Scientist: How does a small helical binder cover exposed hydrophobic side chains while also accommodating the charged and polar groups around them? That is the problem at this site on a bacterial type I restriction modification DNA specificity domain-containing protein.

The target sequence is MSEWKKYRLGDVVNLISGGTPKTSIPEYWNGDIPWLSVSDFNNGQKYVYCAEKSITQLGLNKSSTNILKKGQIIISARGTVGVISMLGRDMAFNQSNYGIDAKKEISDNHFLYYLLKNIVPVFLSNSYGAVFNTITKITFDHITINLPPLSEQKAMVVPRIFRTFDFSPSEPVPIP

The starting minibinder is MKSLAEEIKERLTDDYDEKIELGDILVNAINTTKDPEEKEELKELAIEVAAAIYANLRRQGFLA

Computed backbone of the complex, before any changes:
Amino acid sequence: MSEWKKYRLGDVVNLISGGTPKTSIPEYWNGDIPWLSVSDFNNGQKYVYCAEKSITQLGLNKSSTNILKKGQIIISARGTVGVISMLGRDMAFNQSNYGIDAKKEISDNHFLYYLLKNIVPVFLSNSYGAVFNTITKITFDHITINLPPLSEQKAMVVPRIFRTFDFSPSEPVPIP
Amino acid sequence: MKSLAEEIKERLTDDYDEKIELGDILVNAINTTKDPEEKEELKELAIEVAAAIYANLRRQGFLA
């Protein structure tokens, strides 16, 4: 019997805002820092490793964008809403997305990734997405989740990773 | 360059999050490789990676 506790999503994550360096300043662009938009991670994969556009360190420093770290989560908040991926490397990102990082004492980012993949589509279809068709910082206070203890979260990730792998040699299984 | 299996074995650190990512990479490679011998080698490695994750969790007191 696991002891699941109820939380508001905003109480268990740190939110990270994106931004866009001024496009009229060429020195901000085509550098070594990938700069994500939703088209870079709207492909059904758990991890995003690459972005079409990149910015310079100067572009990063002179804008409101931030670096999402490897292992943190990105969610699209405007336009194509509710697309979720995990960062395979450190990257910046535009203002139409939020970064999400689990508060380490409460939740695990891998567990949270799978949880959000399940609950965000349902939440968006019930009312809040229809009215605004966006995700805002207030949206996170309206999403209620139940979390088991952190140790159970980490253990539950393992079979989810290997569930798509069929150890039976006679049965091909499509990749999800 | 090293094979994927050799690279995974060298990168299998004591860090939980790195092990999880390696497991994700490994499962994707198993599901996409067309070479039956490579597929079987990767499947054997998947058992090792899963065991390493569970051992890490036991060392941290998260599992019996």

Colleague: Every structure and binding outcome here is a model's prediction, not a measurement. At the start, binder helix 2 runs past the target's K46, Y47, Y49 and K70 and shares the hydrophobic stretch from V158 to F165 with helix 3. Each trial alters the template, the best binder so far, and is compared with it.

Scientist: What happens with D24N+A46M?

Colleague: It ranks worse. Binder D24 in helix 2 forms a salt bridge with target K46 and a hydrogen bond with Y47, while A46 in helix 3 rests on target F162. The variant has no reliable placement. Lost charge or added bulk could be responsible, and this trial cannot separate them.

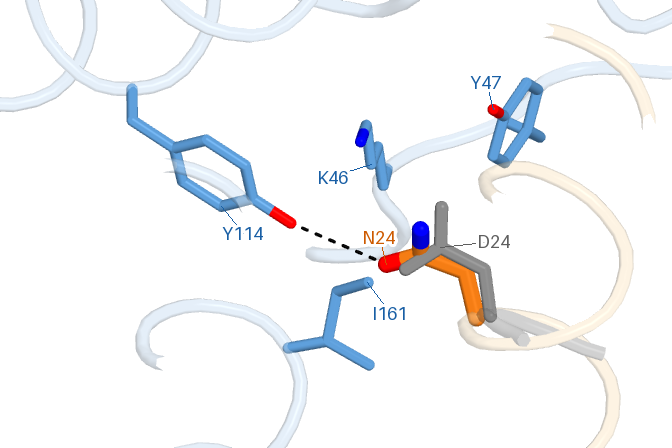
D24N beside target K46, Y47, Y114 and I161, with the old side chain gray, the new one orange and target residues blue. These views use one predicted model apiece and draw its polar contacts as dashes; the text counts only contacts that most of the models share.

Scientist: And V27I, further along helix 2?

Colleague: The ranking is essentially unchanged. Isoleucine meets target I161, F162 and F165 just as valine does, so the extra carbon seems to fit without finding a new partner. The template keeps valine.

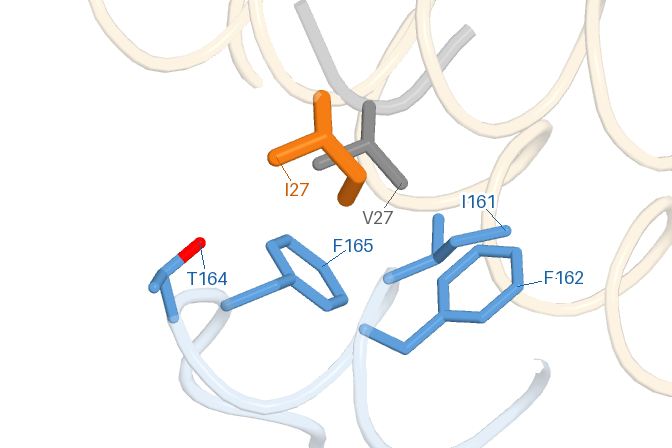
V27I with target I161, F162, T164 and F165.

Scientist: How does A50V+L63K fare?

Colleague: It ranks about level. In helix 3, valine keeps alanine's contact with target F162 and adds V158. In the binder's tail, L63 only grazes target A155, and lysine finds no lasting partner. Binder V27 also loses target F165. Neither replacement is kept.

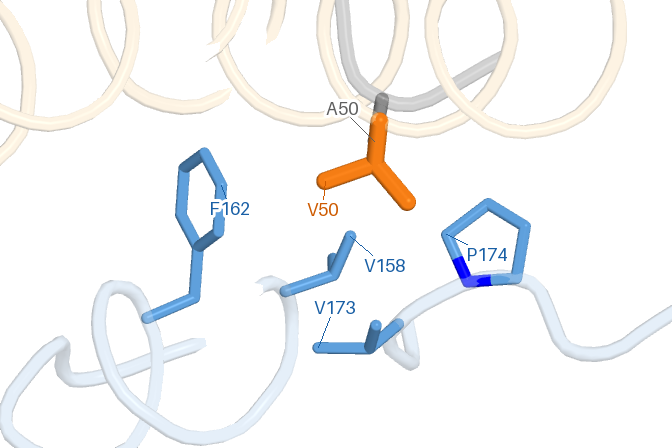
A50V with target V158, F162, V173 and P174.

Scientist: What about G23F+L57Y?

Colleague: That pair is computed to be strongly unfavorable. Binder G23 in helix 2 just brushes target I161 and F162, and L57 in helix 3 lies against target K154 and A155. With both rings added, the model cannot place the binder confidently. Crowding is plausible, though either ring might cause it.

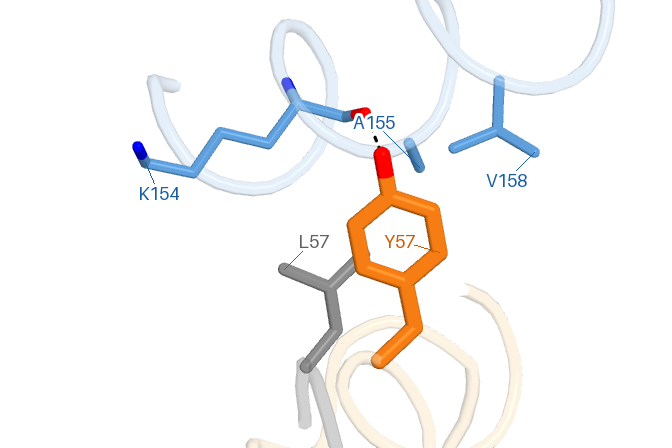
L57Y with target K154, A155 and V158.

Scientist: What does D24L do alone?

Colleague: It is expected to hurt badly, and no dependable complex emerges. Leucine can offer neither the salt bridge to target K46 nor the hydrogen bond to Y47. Although aspartate also touches target I161, its polar bonds appear to matter more than any hydrophobic surface leucine could add.

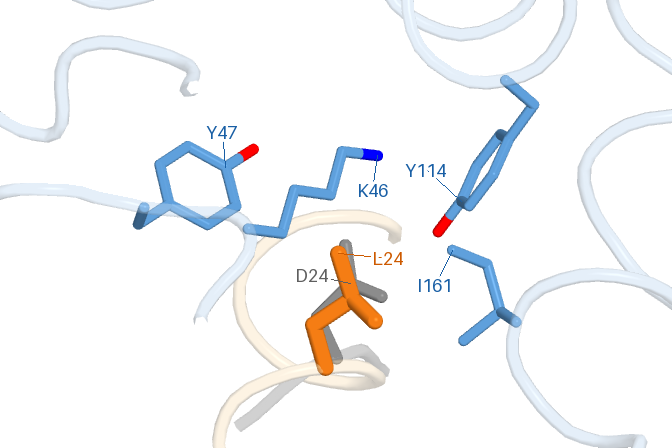
D24L with target K46, Y47, Y114 and I161.

Scientist: How does A50R compare?

Colleague: It ranks far higher and becomes the template. Alanine touches only target F162, whereas arginine lies along V158 and F162 and forms a salt bridge with D166. Binder I53 gives up target V158. Valine also reached V158 in its paired trial without a gain, so arginine's length and charged tip probably make the difference.

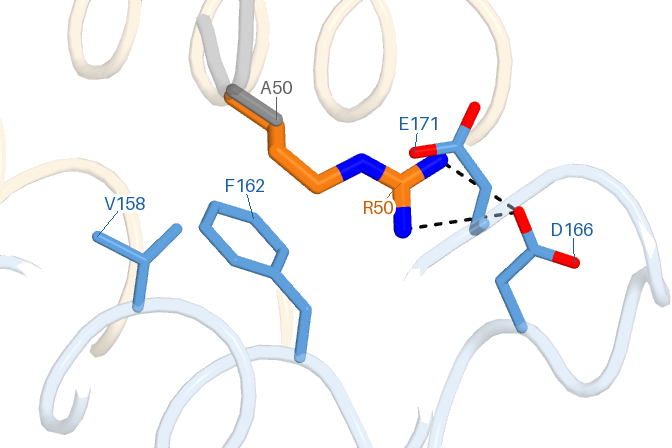
A50R with target V158, F162, D166 and E171.

Scientist: On that template, what about E21R?

Colleague: It ranks far lower, with the binder's position left uncertain. E21 in helix 2 rests against target Y47, hydrogen-bonds to Y49 and pairs with K70. Reversing its charge would replace that attraction to lysine with repulsion, a likely reason for the drop.

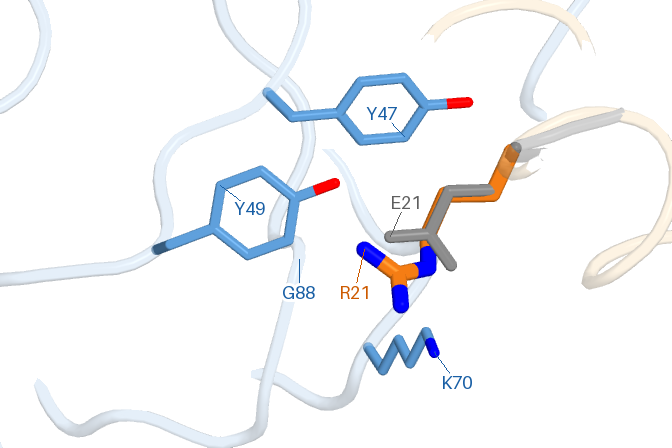
E21R laid onto the earlier design's pose, with target Y47, Y49, K70 and G88.

Scientist: And Y16E, near the start of helix 2?

Colleague: This is computed to be highly unfavorable. Tyrosine lies against target K154 and hydrogen-bonds to its backbone, while glutamate makes a salt bridge with it instead. Binder I20 loses target V157, although A46 and I53 gain hydrophobic contacts and D17 moves clear of target D108. An exposed ion pair, competing with water, seems a poor substitute for the ring and its backbone bond.

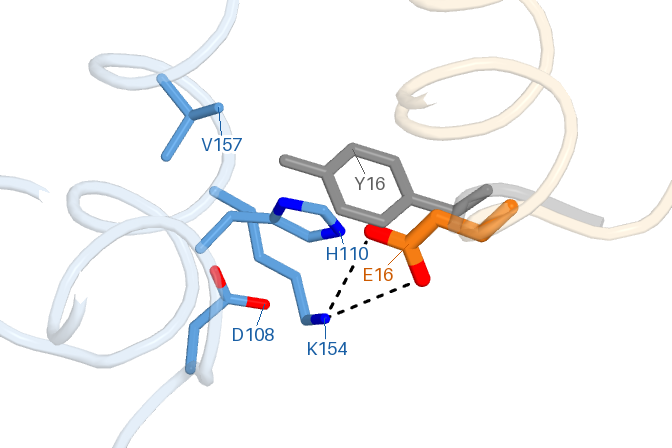
Y16E with target D108, H110, K154 and V157.

Scientist: What comes of G23A+I30V, both in helix 2?

Colleague: The pair ranks better and joins A50R in the template. Alanine settles against target F162, which glycine only skimmed, and valine keeps isoleucine's contact with target F165. Binder K43 gains a hydrogen bond to the backbone of target S168, while I53 leaves F162. A methyl group could fill a small gap and steady the helix, but neither replacement can be credited alone.

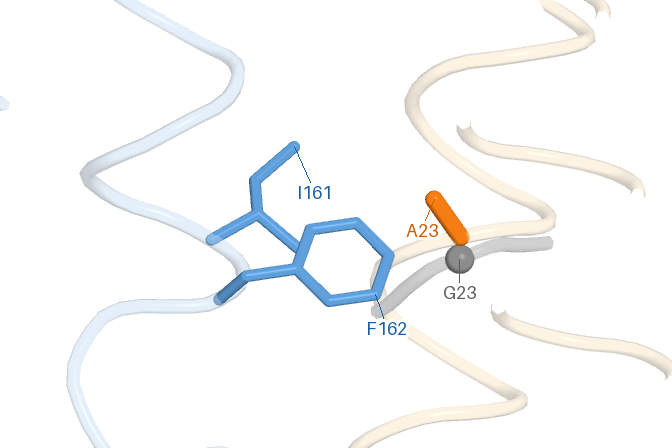
G23A with target I161 and F162.

Scientist: How about L42F+I47M in helix 3?

Colleague: It ranks much the same and is not kept. Binder position 42 has no persistent target contact with either side chain. Binder I47 touches target F165 and F167, and methionine here retains only F165, at no evident net cost.

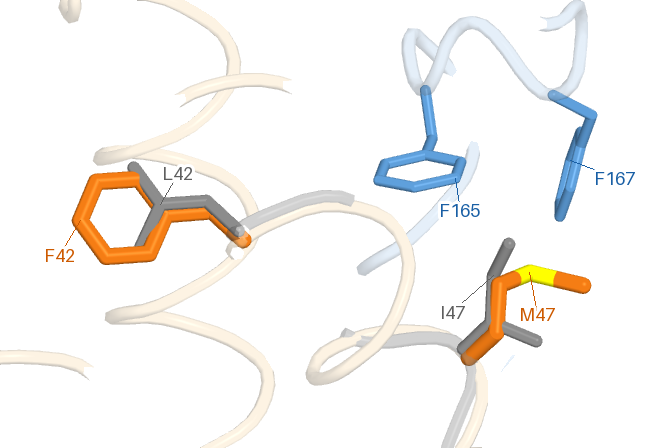
I47M and L42F with target F165 and F167.

Scientist: And N28D+L42F?

Colleague: The effect is computed to be neutral. Binder N28 in helix 2 makes no regular contact, and aspartate merely brushes target Q45. F42 stays off the interface, and binder I53 picks up target V158. The template stands.

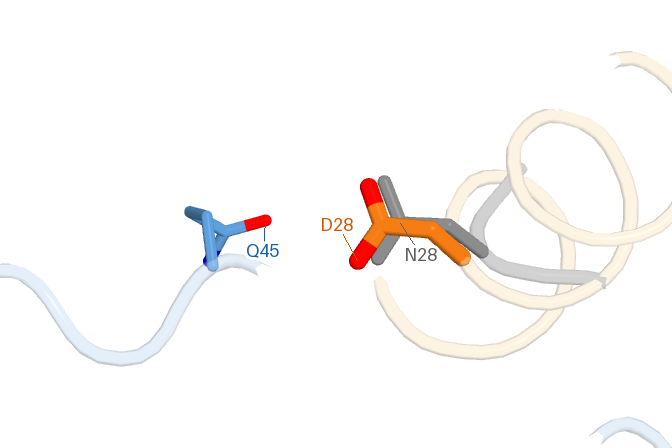
N28D with target Q45.

Scientist: What does D35S+I47M give?

Colleague: It ranks alongside the template, which stays. Binder position 35, in the loop between helices 2 and 3, engages the target with neither aspartate nor serine. M47 again holds target F165 without F167.

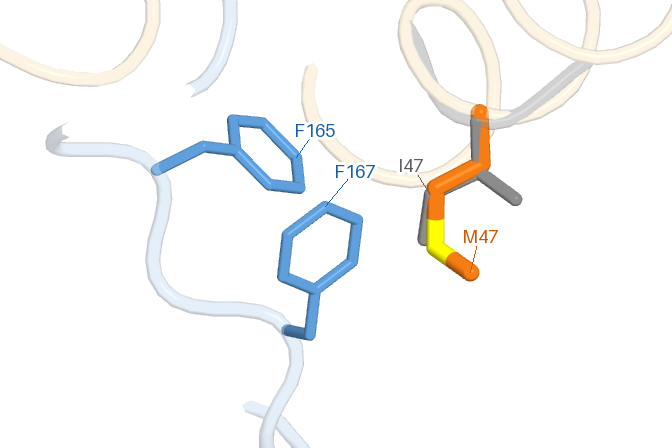
I47M with target F165 and F167.

Scientist: What about V27A+F62Y?

Colleague: That is expected to hurt. Binder V27 covers target F162 and F165, but alanine only skims P159. Binder I47 and R50 lose target F167, and K43 loses its bond to S168. In the tail, tyrosine keeps phenylalanine's contacts with target S151 and K154. I suspect the shrunken side chain at 27, though the pairing leaves that unproven.

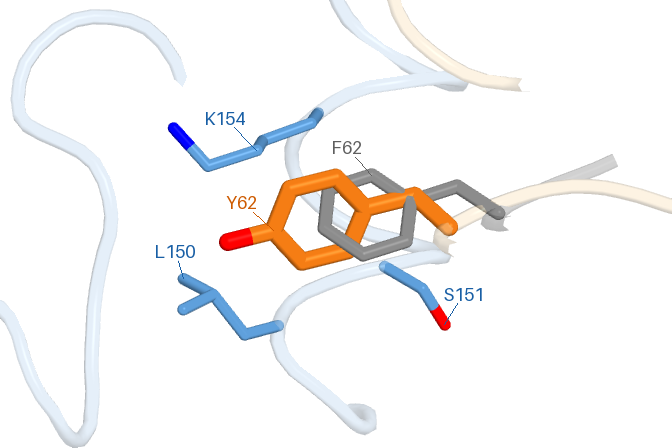
F62Y with target L150, S151 and K154.

Scientist: And A51E, next to the binder's R50?

Colleague: It ranks neither higher nor lower. Neither alanine nor glutamate has a stable target contact at this helix 3 position, so the new charge presumably just meets water. Alanine stays.

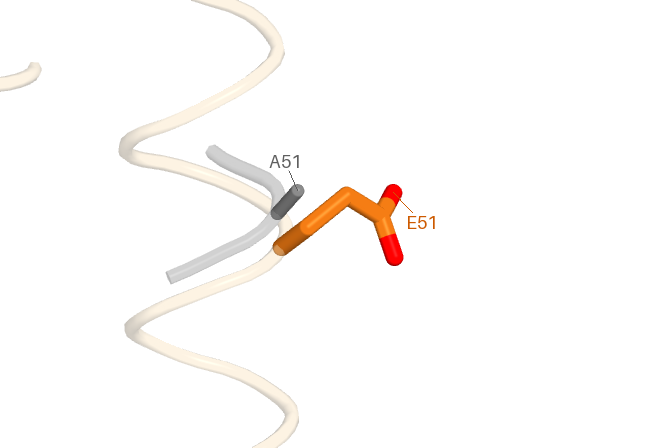
A51E, with no target residue close enough to be drawn.

Scientist: How does E44R+I47M come out?

Colleague: It is expected to make little difference and is not adopted. Binder position 44 in helix 3 stays out of contact with either charge, unlike position 21, where the acid has partners. This time M47 reaches both target F165 and F167.

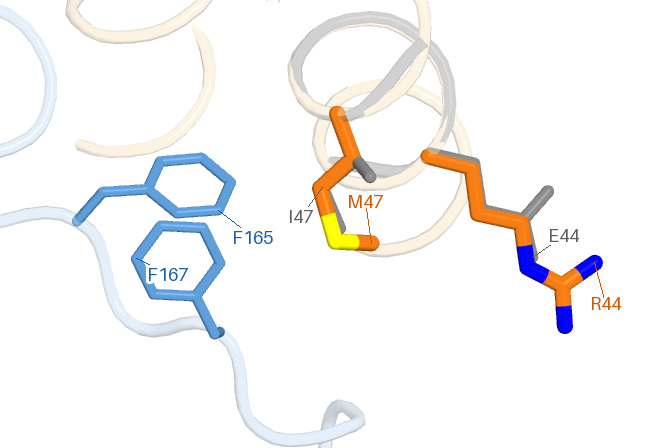
I47M and E44R with target F165 and F167.

Scientist: What does D17V do in helix 2?

Colleague: It ranks much worse, and the model finds no trustworthy arrangement. Binder D17 sits near the like-charged target D108, so removing it might look like relief. The contacts don't explain this result. Aspartate may stabilize the helix's first turn, a job valine does poorly, but that is conjecture.

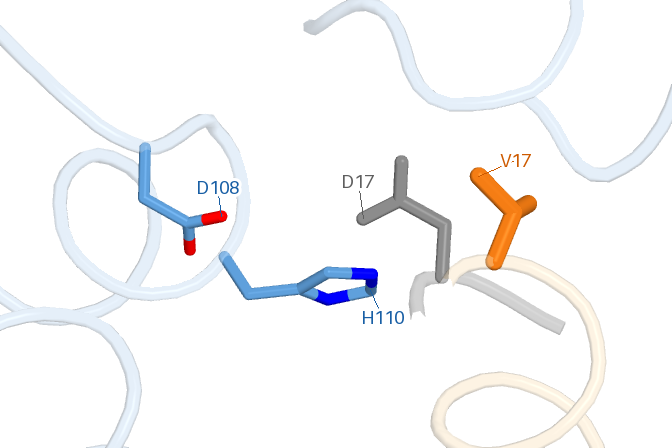
D17V laid onto the earlier design's pose, with target D108 and H110.

Scientist: And E18S+A46K?

Colleague: Together they are expected to hurt severely. Binder E18 in helix 2 forms a salt bridge with target K70, and binder A46 now nestles against target F165. The variant has no convincing placement. Serine gives up the charge pairing and lysine puts bulk and charge against a ring, so either could be to blame.

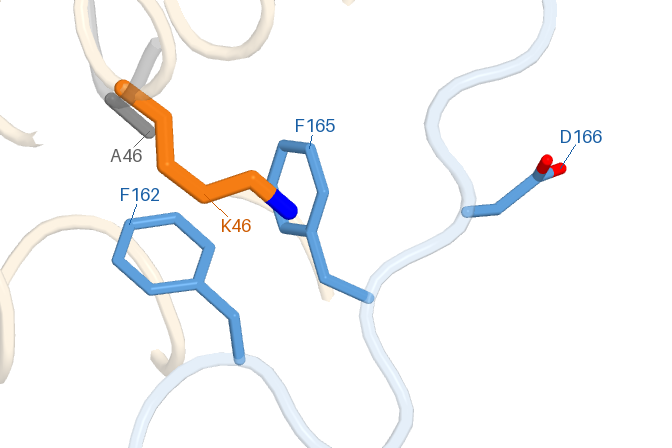
A46K laid onto the earlier design's pose, with target F162, F165 and D166.

Scientist: What about I47M by itself?

Colleague: It is computed to be about neutral. Methionine covers target F165 and F167 as isoleucine does, and binder V27 adds a contact with target I161. Either hydrophobic shape seems to serve, and the template retains isoleucine.

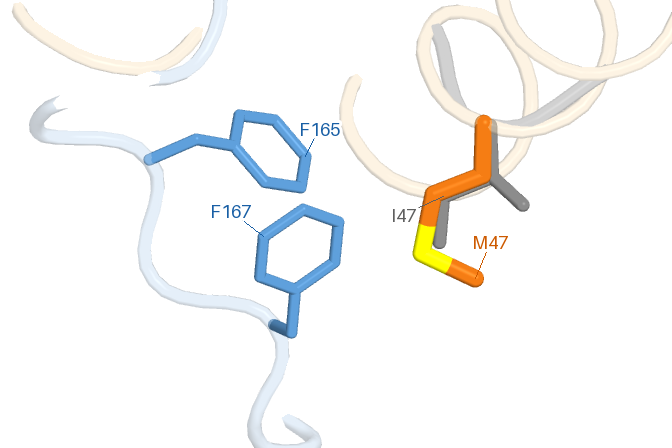
I47M with target F165 and F167.

Scientist: And F62L in the tail?

Colleague: Its rank is about the same, so F62 stays. Leucine keeps target S151 but loses K154, while binder V27 again gains target I161. An aromatic ring appears dispensable here.

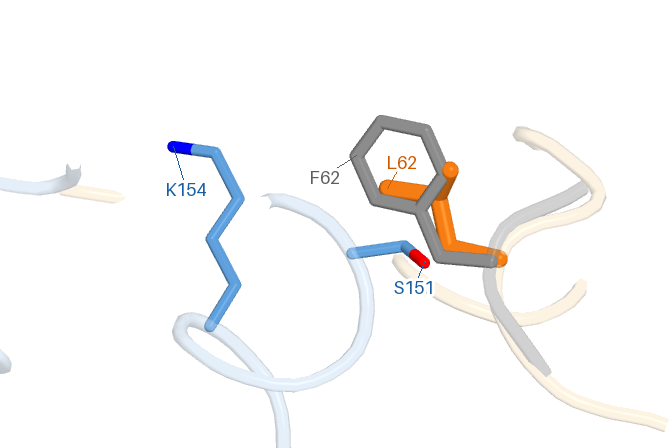
F62L with target S151 and K154.

Scientist: Which design is best overall?

Colleague: The one carrying G23A+I30V+A50R, which ranks far better than the start and has a confidently predicted interface.

Its sequence is MKSLAEEIKERLTDDYDEKIELADILVNAVNTTKDPEEKEELKELAIEVRAAIYANLRRQGFLA

In this model, binder R50 lies against target V158, F162 and F167, though its earlier salt bridge to D166 is no longer seen. Binder K43 hydrogen-bonds to the backbone of target D166 and S168, and binder E40 to target S170.

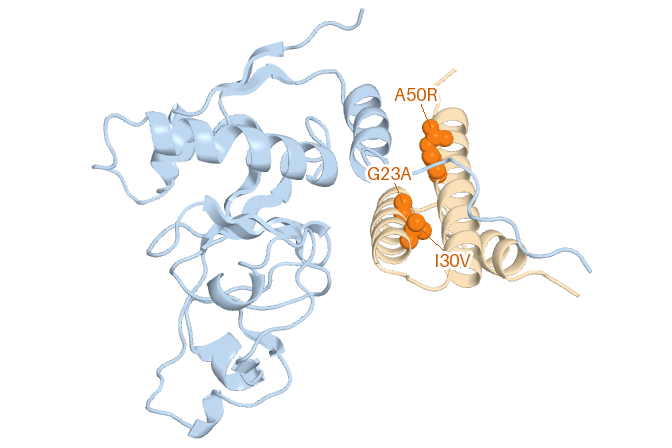
The whole final complex, with the target pale blue, the binder pale orange and side chains that differ from the start as orange spheres.

Scientist: So what does this target want from a binder?

Colleague: The predictions favor a polar anchor beside a closely fitted hydrophobic patch. On the polar side, they favor acids at binder 21 and 24, facing target K70 and K46 and bonding to the nearby tyrosines. They also favor tyrosine at 16 against target K154, aspartate at 17 for unclear reasons and, less certainly, glutamate at 18.

Across the target's phenylalanines, they favor arginine at binder 50, long enough to cover hydrophobic surface and carry its charge beyond it. Valine or isoleucine suits 27, and isoleucine or methionine suits 47. Alanine at 23 with valine at 30 is favored as a pair. Binder 28, 35, 42, 44, 51 and 62 appear more tolerant.

What they disfavor is reversing the charge at 21, making 17 or 24 hydrophobic, or trading the ring at 16 for an acid. On evidence from paired replacements only, they also caution against enlarging 46, placing rings at 23 and 57, or shrinking 27.